Engineer: The target is a gammaproteobacterial phage terminase small subunit of the P27 family, or one domain of it: MTESKVVPFKSARPPSELSSEARKLWSEILADYEIDDAGGLAMLRQLCETLDRLRECQKALKADGLTVKGYRGQPRPHPLLKTESECRRQMLACYRALNLDPLE

The starting design is this 76-residue minibinder: MFEFDESPLQFDFEAEDEADDDYDEEALEAKNELLRAAARRLEEEIESSGSWGERLRRKAALMVRFFLLLARVDEA

In silico complex, binder last:
């Protein structure tokens, strides 16, 4: 919808803060799946935002290594390791909740 | 193929958050390999799917890309 004469009751536009990769995922999903309800669009938003977060985690982990100094020089697992795992799990959950498995 | 119990969408979402303290590289790699294997199998089905409609083929290709997205960072 490119004009503002009519107020659309739903929006399919990706959140403005998404990376280009996440916006591409958003668009690819909406090109083949008709998601127009508020719950489905909220799930799609979470999926795409979580992809961006996953990429930030992976980037930081590659740059920082798998451990950080925690208790005064004692190595600890990088806090983003858990976040990375949670992002993958959350993305799978959103993908499944949106019924994006074409073979079912 | 994906109608069997081998779909990664059904796999392994109960036990994957135990890597809290000991960051288990083997568990992470196993998860990545499962996703890559599912993507390869789906790619093979897409290539052999002469009877699939264009829309179903595109949806399956998206699922392949999604699995690879999860498995590792090719290009962020």
């Amino acid at each position: 919808m490119t004009e503002s004469k009519v107020v659309p009751f739903k929006s399919a536009r990706p959140p403005s803060e998404l990376s280009s990769e996440a916006r591409k995922l958003w668009s690819e999903i909406l090109a083949d799946y008709e998601i127009d309800d508020a719950g489905g669009l909220a799930m799609l938003r979470q999926l795409c935002e979580t992809l961006d977060r996953l990429r930030e985690c992976q980037k930081a982990l590659k740059a920082d290594g798998l451990t950080v100094k925690g208790y005064r020089g004692q190595p600890r697992p990088h806090p983003l390791l858990k976040t990375e795992s949670e992002c993958r799990r959350q993305m799978l959950a959103c993908y499944r909740a949106l019924n994006l498995d074409p073979l079912e | 193929m994906f109608e069997f119990d081998e779909s990664p969408l059904q796999f392994d979402f109960e036990a994957e958050d135990e890597a809290d303290d000991d960051y288990d590289e083997e568990a992470l790699e196993a998860k990545n390999e499962l996703l890559r294997a599912a993507a390869r199998r789906l790619e093979e089905e897409i290539e052999s799917s002469g009877s699939w409609g264009e829309r179903l083929r595109r949806k399956a290709a998206l699922m392949v890309r999604f699995f690879l997205l999860l498995a590792r960072v090719d290009e962020a």

How does it sit?

Analyst: Every structure and outcome here is a computed prediction, not an assay result. The binder's fourth helix lies across the target's helices, meeting hydrophobic residues such as Met91, Leu92 and Tyr95, and the acidic Glu28 and Asp32. Its third helix reaches target Leu66 and Arg88.

Engineer: The first swap in the binder is lysine in place of Leu70, which rests on target Arg88, Met91 and Leu92. Which is predicted to bind more tightly, the mutant or the reference, our best design so far?

Analyst: The reference, by far. The mutant has no reliable pose, probably because it puts a charge against hydrophobic residues and beside an arginine.

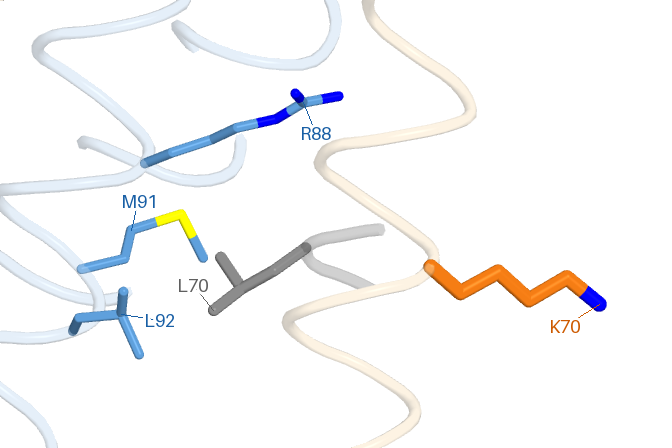
Lysine in place of Leu70, overlaid on the reference pose near target Arg88, Met91 and Leu92, with the old side chain gray, the new orange and target residues blue. Here and below, any dashes link polar atoms that lie close in one sampled model; a bond that most other predictions lack is treated as absent in the text.

Engineer: Take arginine in place of Tyr23, which touches target Leu81, with glycine in place of Ala71, which grazes target Arg88. Does the pair help, hurt or do neither in the model?

Analyst: It hurts, and the pose is uncertain. Losing the ring's packing or loosening the helix with glycine could each explain it.

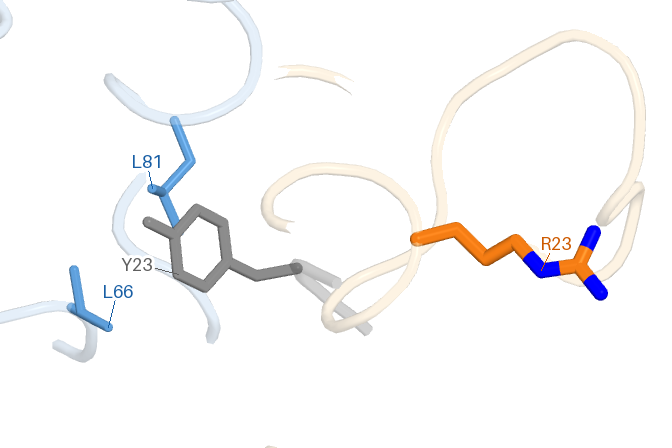
Arginine in place of Tyr23, overlaid on the reference pose near target Leu66 and Leu81.

Engineer: What's the predicted effect of arginine in place of Ala60, which just brushes target Pro102?

Analyst: Negative. No dependable pose emerges; perhaps a long side chain crowds that target loop.

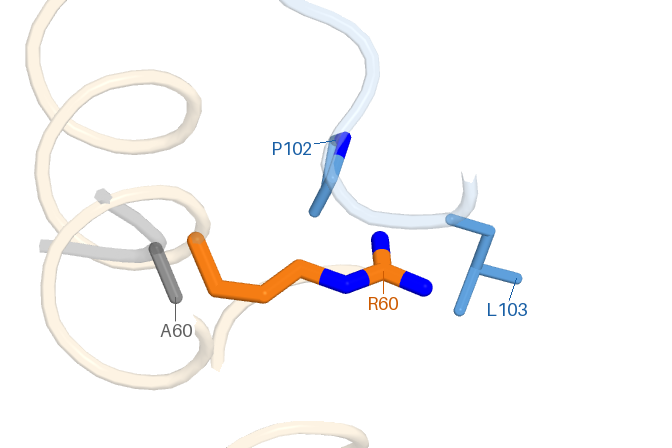
Arginine in place of Ala60, near target Pro102 and Leu103.

Engineer: Binder Leu28 has no steady target contact. True or false: histidine in its place changes predicted binding very little.

Analyst: False; it improves, and this mutant becomes the reference. His28 packs on target Leu66 and Glu84 and hydrogen-bonds to the glutamate, while binder Leu35 gains contact with target Arg88. The polar ring seems to use a partner that leucine cannot.

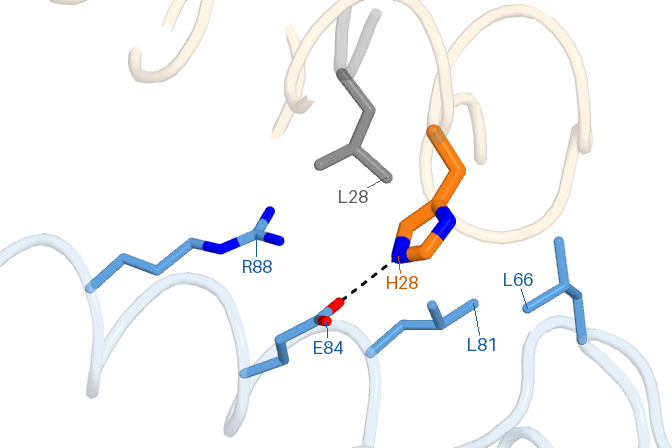
Histidine in place of Leu28, near target Leu66, Leu81, Glu84 and Arg88.

Engineer: Compare the reference with glycine in place of Arg72, a loop residue grazing target Gln58. Which is the tighter predicted binder?

Analyst: The mutant, so it takes over. Gly72 makes little contact, but its neighbors shift: Leu69 packs on target Leu51, Leu70 gains a backbone hydrogen bond to target Gln58, and Val73 replaces Leu69 in bonding to target Arg55. Glycine may let the loop settle, while removing a positive charge near target Arg55 and Lys62.

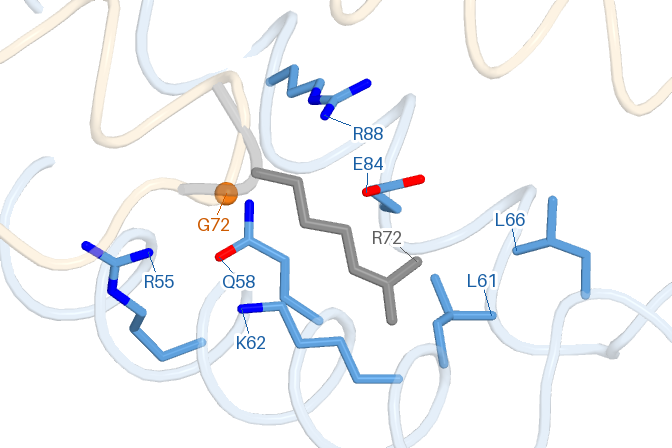
Glycine in place of Arg72, near target Arg55, Gln58 and Lys62.

Engineer: Rate isoleucine in place of Leu9, now against target Tyr95, Arg96 and Asp101, with phenylalanine in place of Leu69, against target Leu51. Helpful, harmful or neutral?

Analyst: Very harmful to predicted binding, with no trustworthy pose. Both stay hydrophobic, so shape may be the problem, though neither can be singled out.

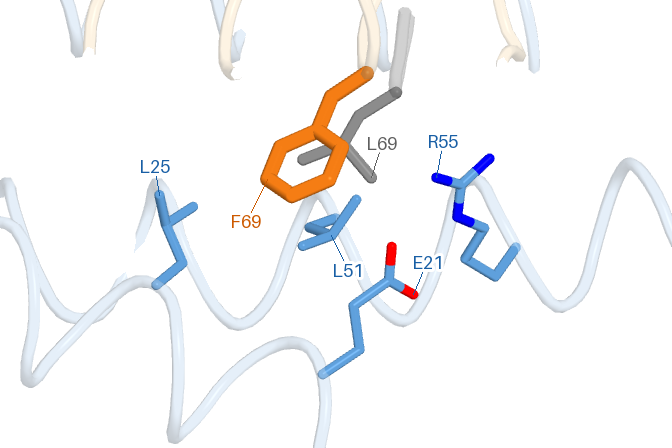
Phenylalanine in place of Leu69, near target Glu21, Leu25, Leu51 and Arg55.

Engineer: What's the modelled effect of phenylalanine in place of that same Leu9, plus tyrosine in place of Lys59, which lies on target Asp32, Tyr33 and Pro102?

Analyst: Strongly negative, and the placement is unreliable. Either ring might fit badly, and tyrosine also removes a positive charge beside an aspartate.

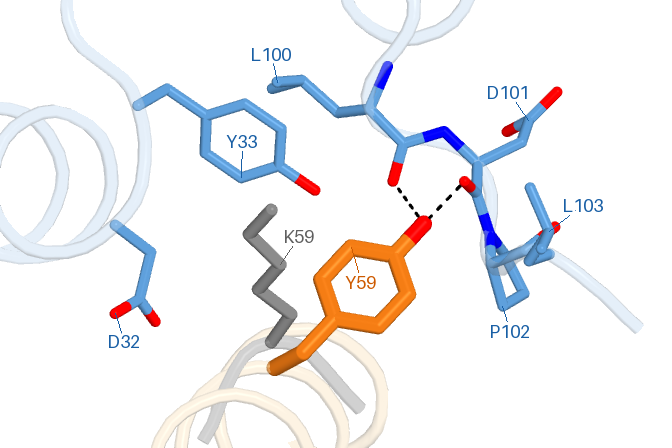
Tyrosine in place of Lys59, near target Asp32, Tyr33 and Pro102.

Engineer: Consider histidine in place of Ser7, which hydrogen-bonds to target Asp101 and touches Glu104, with arginine in place of His28, which contacts target Leu66, Leu81 and Glu84. True or false: predicted binding changes very little.

Analyst: True, so the reference stays. His7 loses steady contact. Arg28 forms a salt bridge with target Glu84 but sits near the like-charged target Arg88, so gains and losses may cancel.

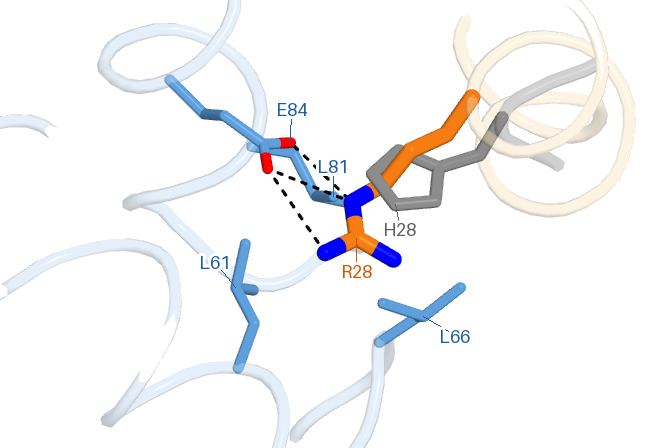
Arginine in place of His28, near target Leu66, Leu81 and Glu84.

Engineer: Now tyrosine in place of Phe13, which touches target Leu92, with arginine in place of Leu62, which touches target Glu28 and Ile29. Does the model favor mutant or reference?

Analyst: The mutant, and both swaps carry forward. Tyr13 has no steady contact, but Arg62 packs on target Leu25 and forms salt bridges with target Glu28 and Asp32. Elsewhere, binder Asp74 pairs with target Lys62, while Met63 leaves target Pro102 and Leu70 loses its bond to target Gln58. Matching the acidic patch is a plausible explanation, but neither swap appears alone.

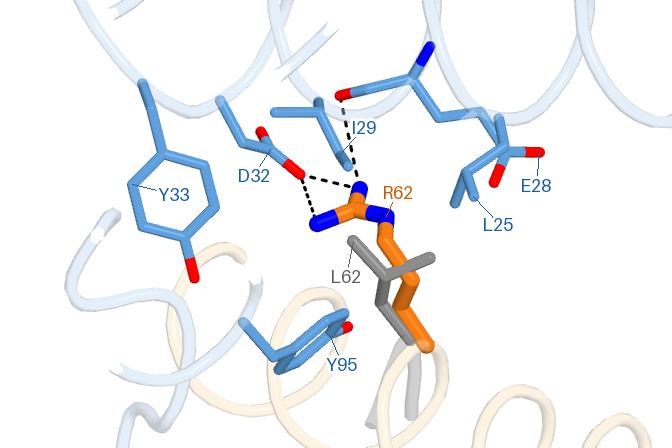
Arginine in place of Leu62, near target Leu25, Glu28, Ile29 and Asp32.

Engineer: How does the model rate tyrosine in place of Trp52, which touches target Leu103, with lysine in place of Phe66, which nestles among target Leu47, Met91, Leu92 and Tyr95?

Analyst: The pair hurts badly and leaves the pose in doubt. Trading a ring for a charge in that hydrophobic patch is a likely cause, though the smaller Tyr52 may contribute.

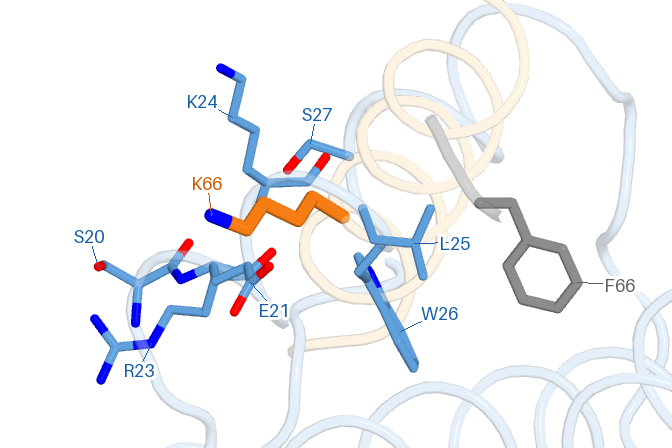
Lysine in place of Phe66, overlaid on the reference pose with target Ser20, Glu21 and Arg23 through Ser27 drawn.

Engineer: A verdict on the predicted effect of arginine in place of Lys59, still on target Asp32, Tyr33 and Pro102?

Analyst: Neutral. Arginine keeps that packing and adds a salt bridge to target Asp32 and hydrogen bonds to its backbone and Tyr33. Lysine may already supply the needed charge and reach, and it stays.

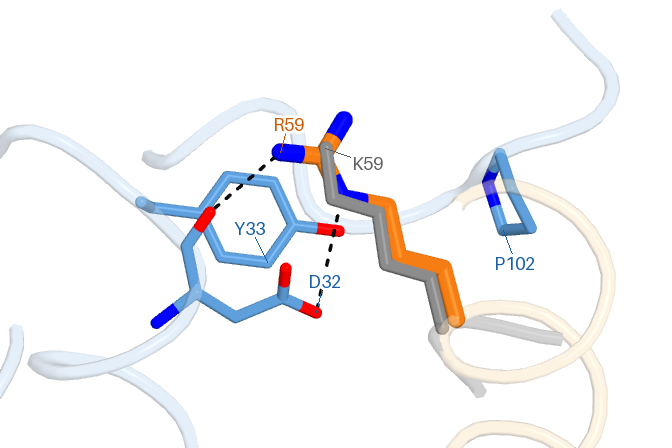
Arginine in place of Lys59, near target Asp32, Tyr33 and Pro102.

Engineer: True or false: glutamine in place of Ala71, which lightly touches target Gln58 and Arg88, hardly changes predicted binding.

Analyst: False; it deteriorates sharply, with no convincing pose. Such faint contacts don't explain that, though room may be tight.

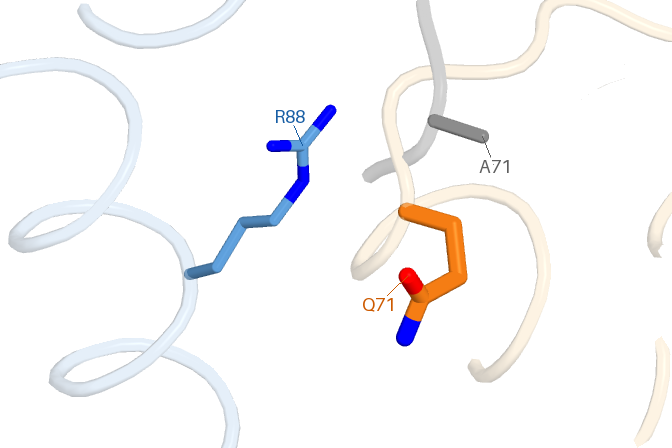
Glutamine in place of Ala71, near target Arg88.

Engineer: Which should bind more tightly, the reference or a mutant with tyrosine in place of Phe67, which skims target Leu92?

Analyst: Neither; they look equivalent in the model, so Phe67 stays. Tyrosine skims the same leucine, and its hydroxyl apparently adds nothing.

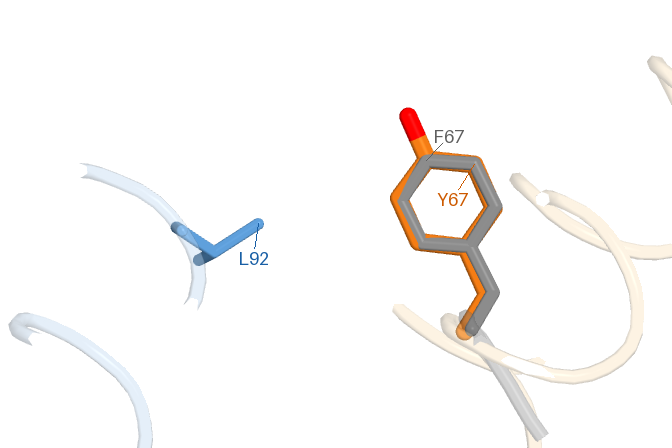
Tyrosine in place of Phe67, near target Leu92.

Engineer: Rate threonine in place of Asn32, which hydrogen-bonds to target Arg88, with arginine in place of Lys59, on target Asp32, Tyr33 and Pro102.

Analyst: Predicted neutral, so neither is kept. Threonine preserves the hydrogen bond and Arg59 bridges to target Asp32. Other contacts seem to trade evenly: binder Asp24 gains target Pro77, for example, while Trp52 loses target Leu103.

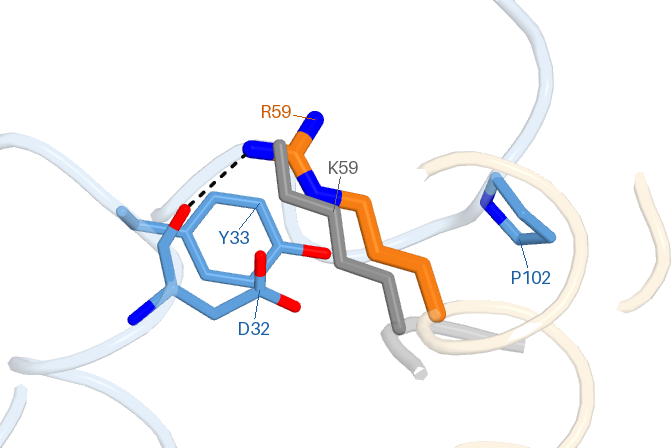
Arginine in place of Lys59, beside target Asp32, Tyr33 and Pro102.

Engineer: What's the computed effect of serine in place of Asp24, which has no steady contact, with leucine in place of Phe66, among target Leu47, Met91, Leu92 and Tyr95?

Analyst: Strongly negative, without a reliable pose. Leucine may be too small to fill the patch, which would suggest hydrophobicity alone is insufficient, but the serine could share the blame.

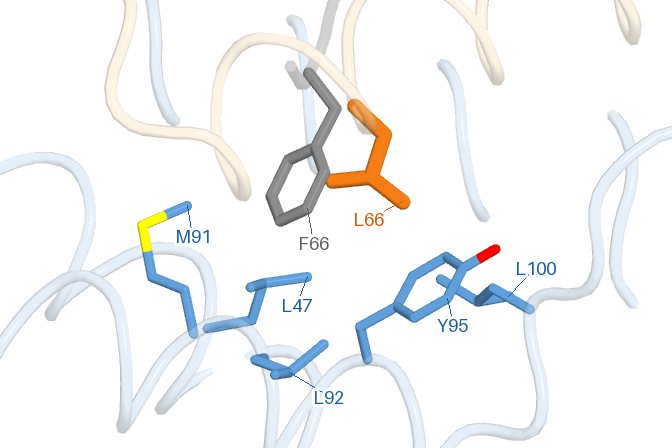
Leucine in place of Phe66, near target Leu47, Met91, Leu92 and Tyr95.

Engineer: Binder Arg58 forms a salt bridge with target Asp32. True or false: glutamine in its place leaves predicted binding much the same.

Analyst: False; it falls steeply, and the pose becomes uncertain. Neutral glutamine cannot form that bridge, which suggests the charge matters.

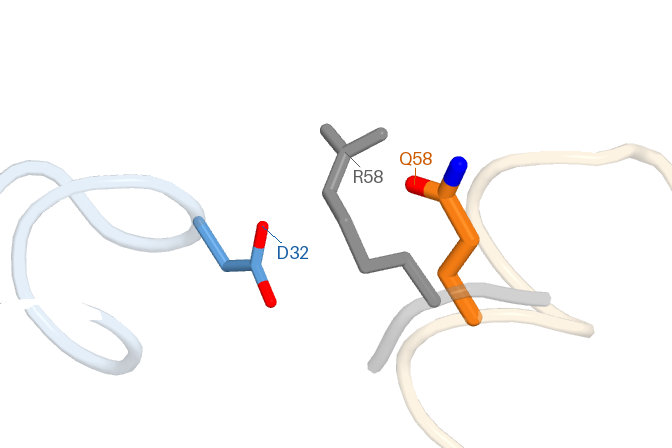
Glutamine in place of Arg58, near target Asp32.

Engineer: Compare the reference with alanine in place of Asp20, which has no steady contact, plus arginine in place of Lys59, on target Asp32, Tyr33 and Pro102. Which does the model prefer?

Analyst: Neither, so the reference stands. Ala20 has no steady contact either, and Arg59 again bridges to target Asp32 without evident benefit.

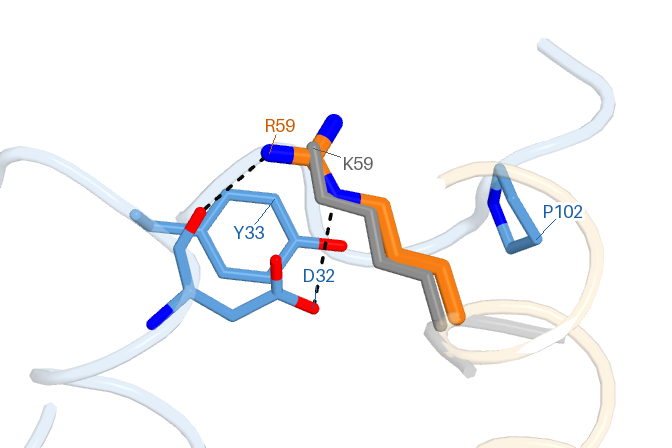
Arginine in place of Lys59, with target Asp32, Tyr33 and Pro102.

Engineer: Which design is best overall?

Analyst: The one carrying Tyr13, His28, Arg62 and Gly72. It has a confidently modelled interface and far better predicted binding than the start: MFEFDESPLQFDYEAEDEADDDYDEEAHEAKNELLRAAARRLEEEIESSGSWGERLRRKAARMVRFFLLLAGVDEA

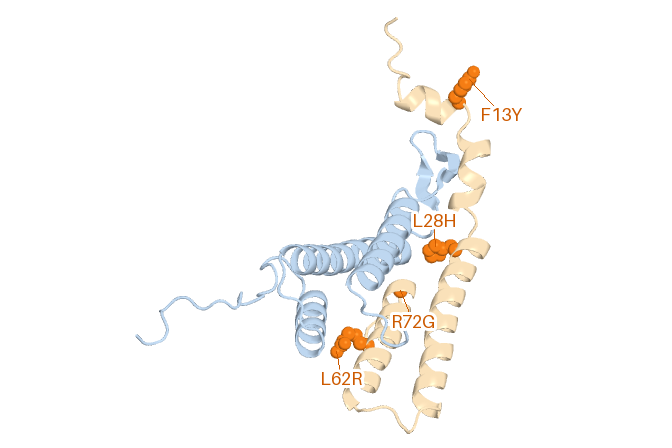
The final complex, target pale blue and binder pale orange, with side chains that differ from the start as orange spheres.

Engineer: What does this target want from a binder?

Analyst: The predictions favor a helix that serves two surfaces. Binder Phe66 and Leu70 cover the hydrophobic patch around target Met91 and Leu92, with Leu69 on target Leu51. Positive side chains at binder 58, 59, 62 and 65 face target Glu28 and Asp32; lysine or arginine serves at 59. They also favor histidine at binder 28, hydrogen-bonding to target Glu84, and glycine at 72.

They argue against charge in the hydrophobic patch, neutralizing Arg58, and enlarging Ala60 or Ala71. Changes to binder Leu9, Phe66 and Leu69 also look risky, though that evidence comes only from paired swaps.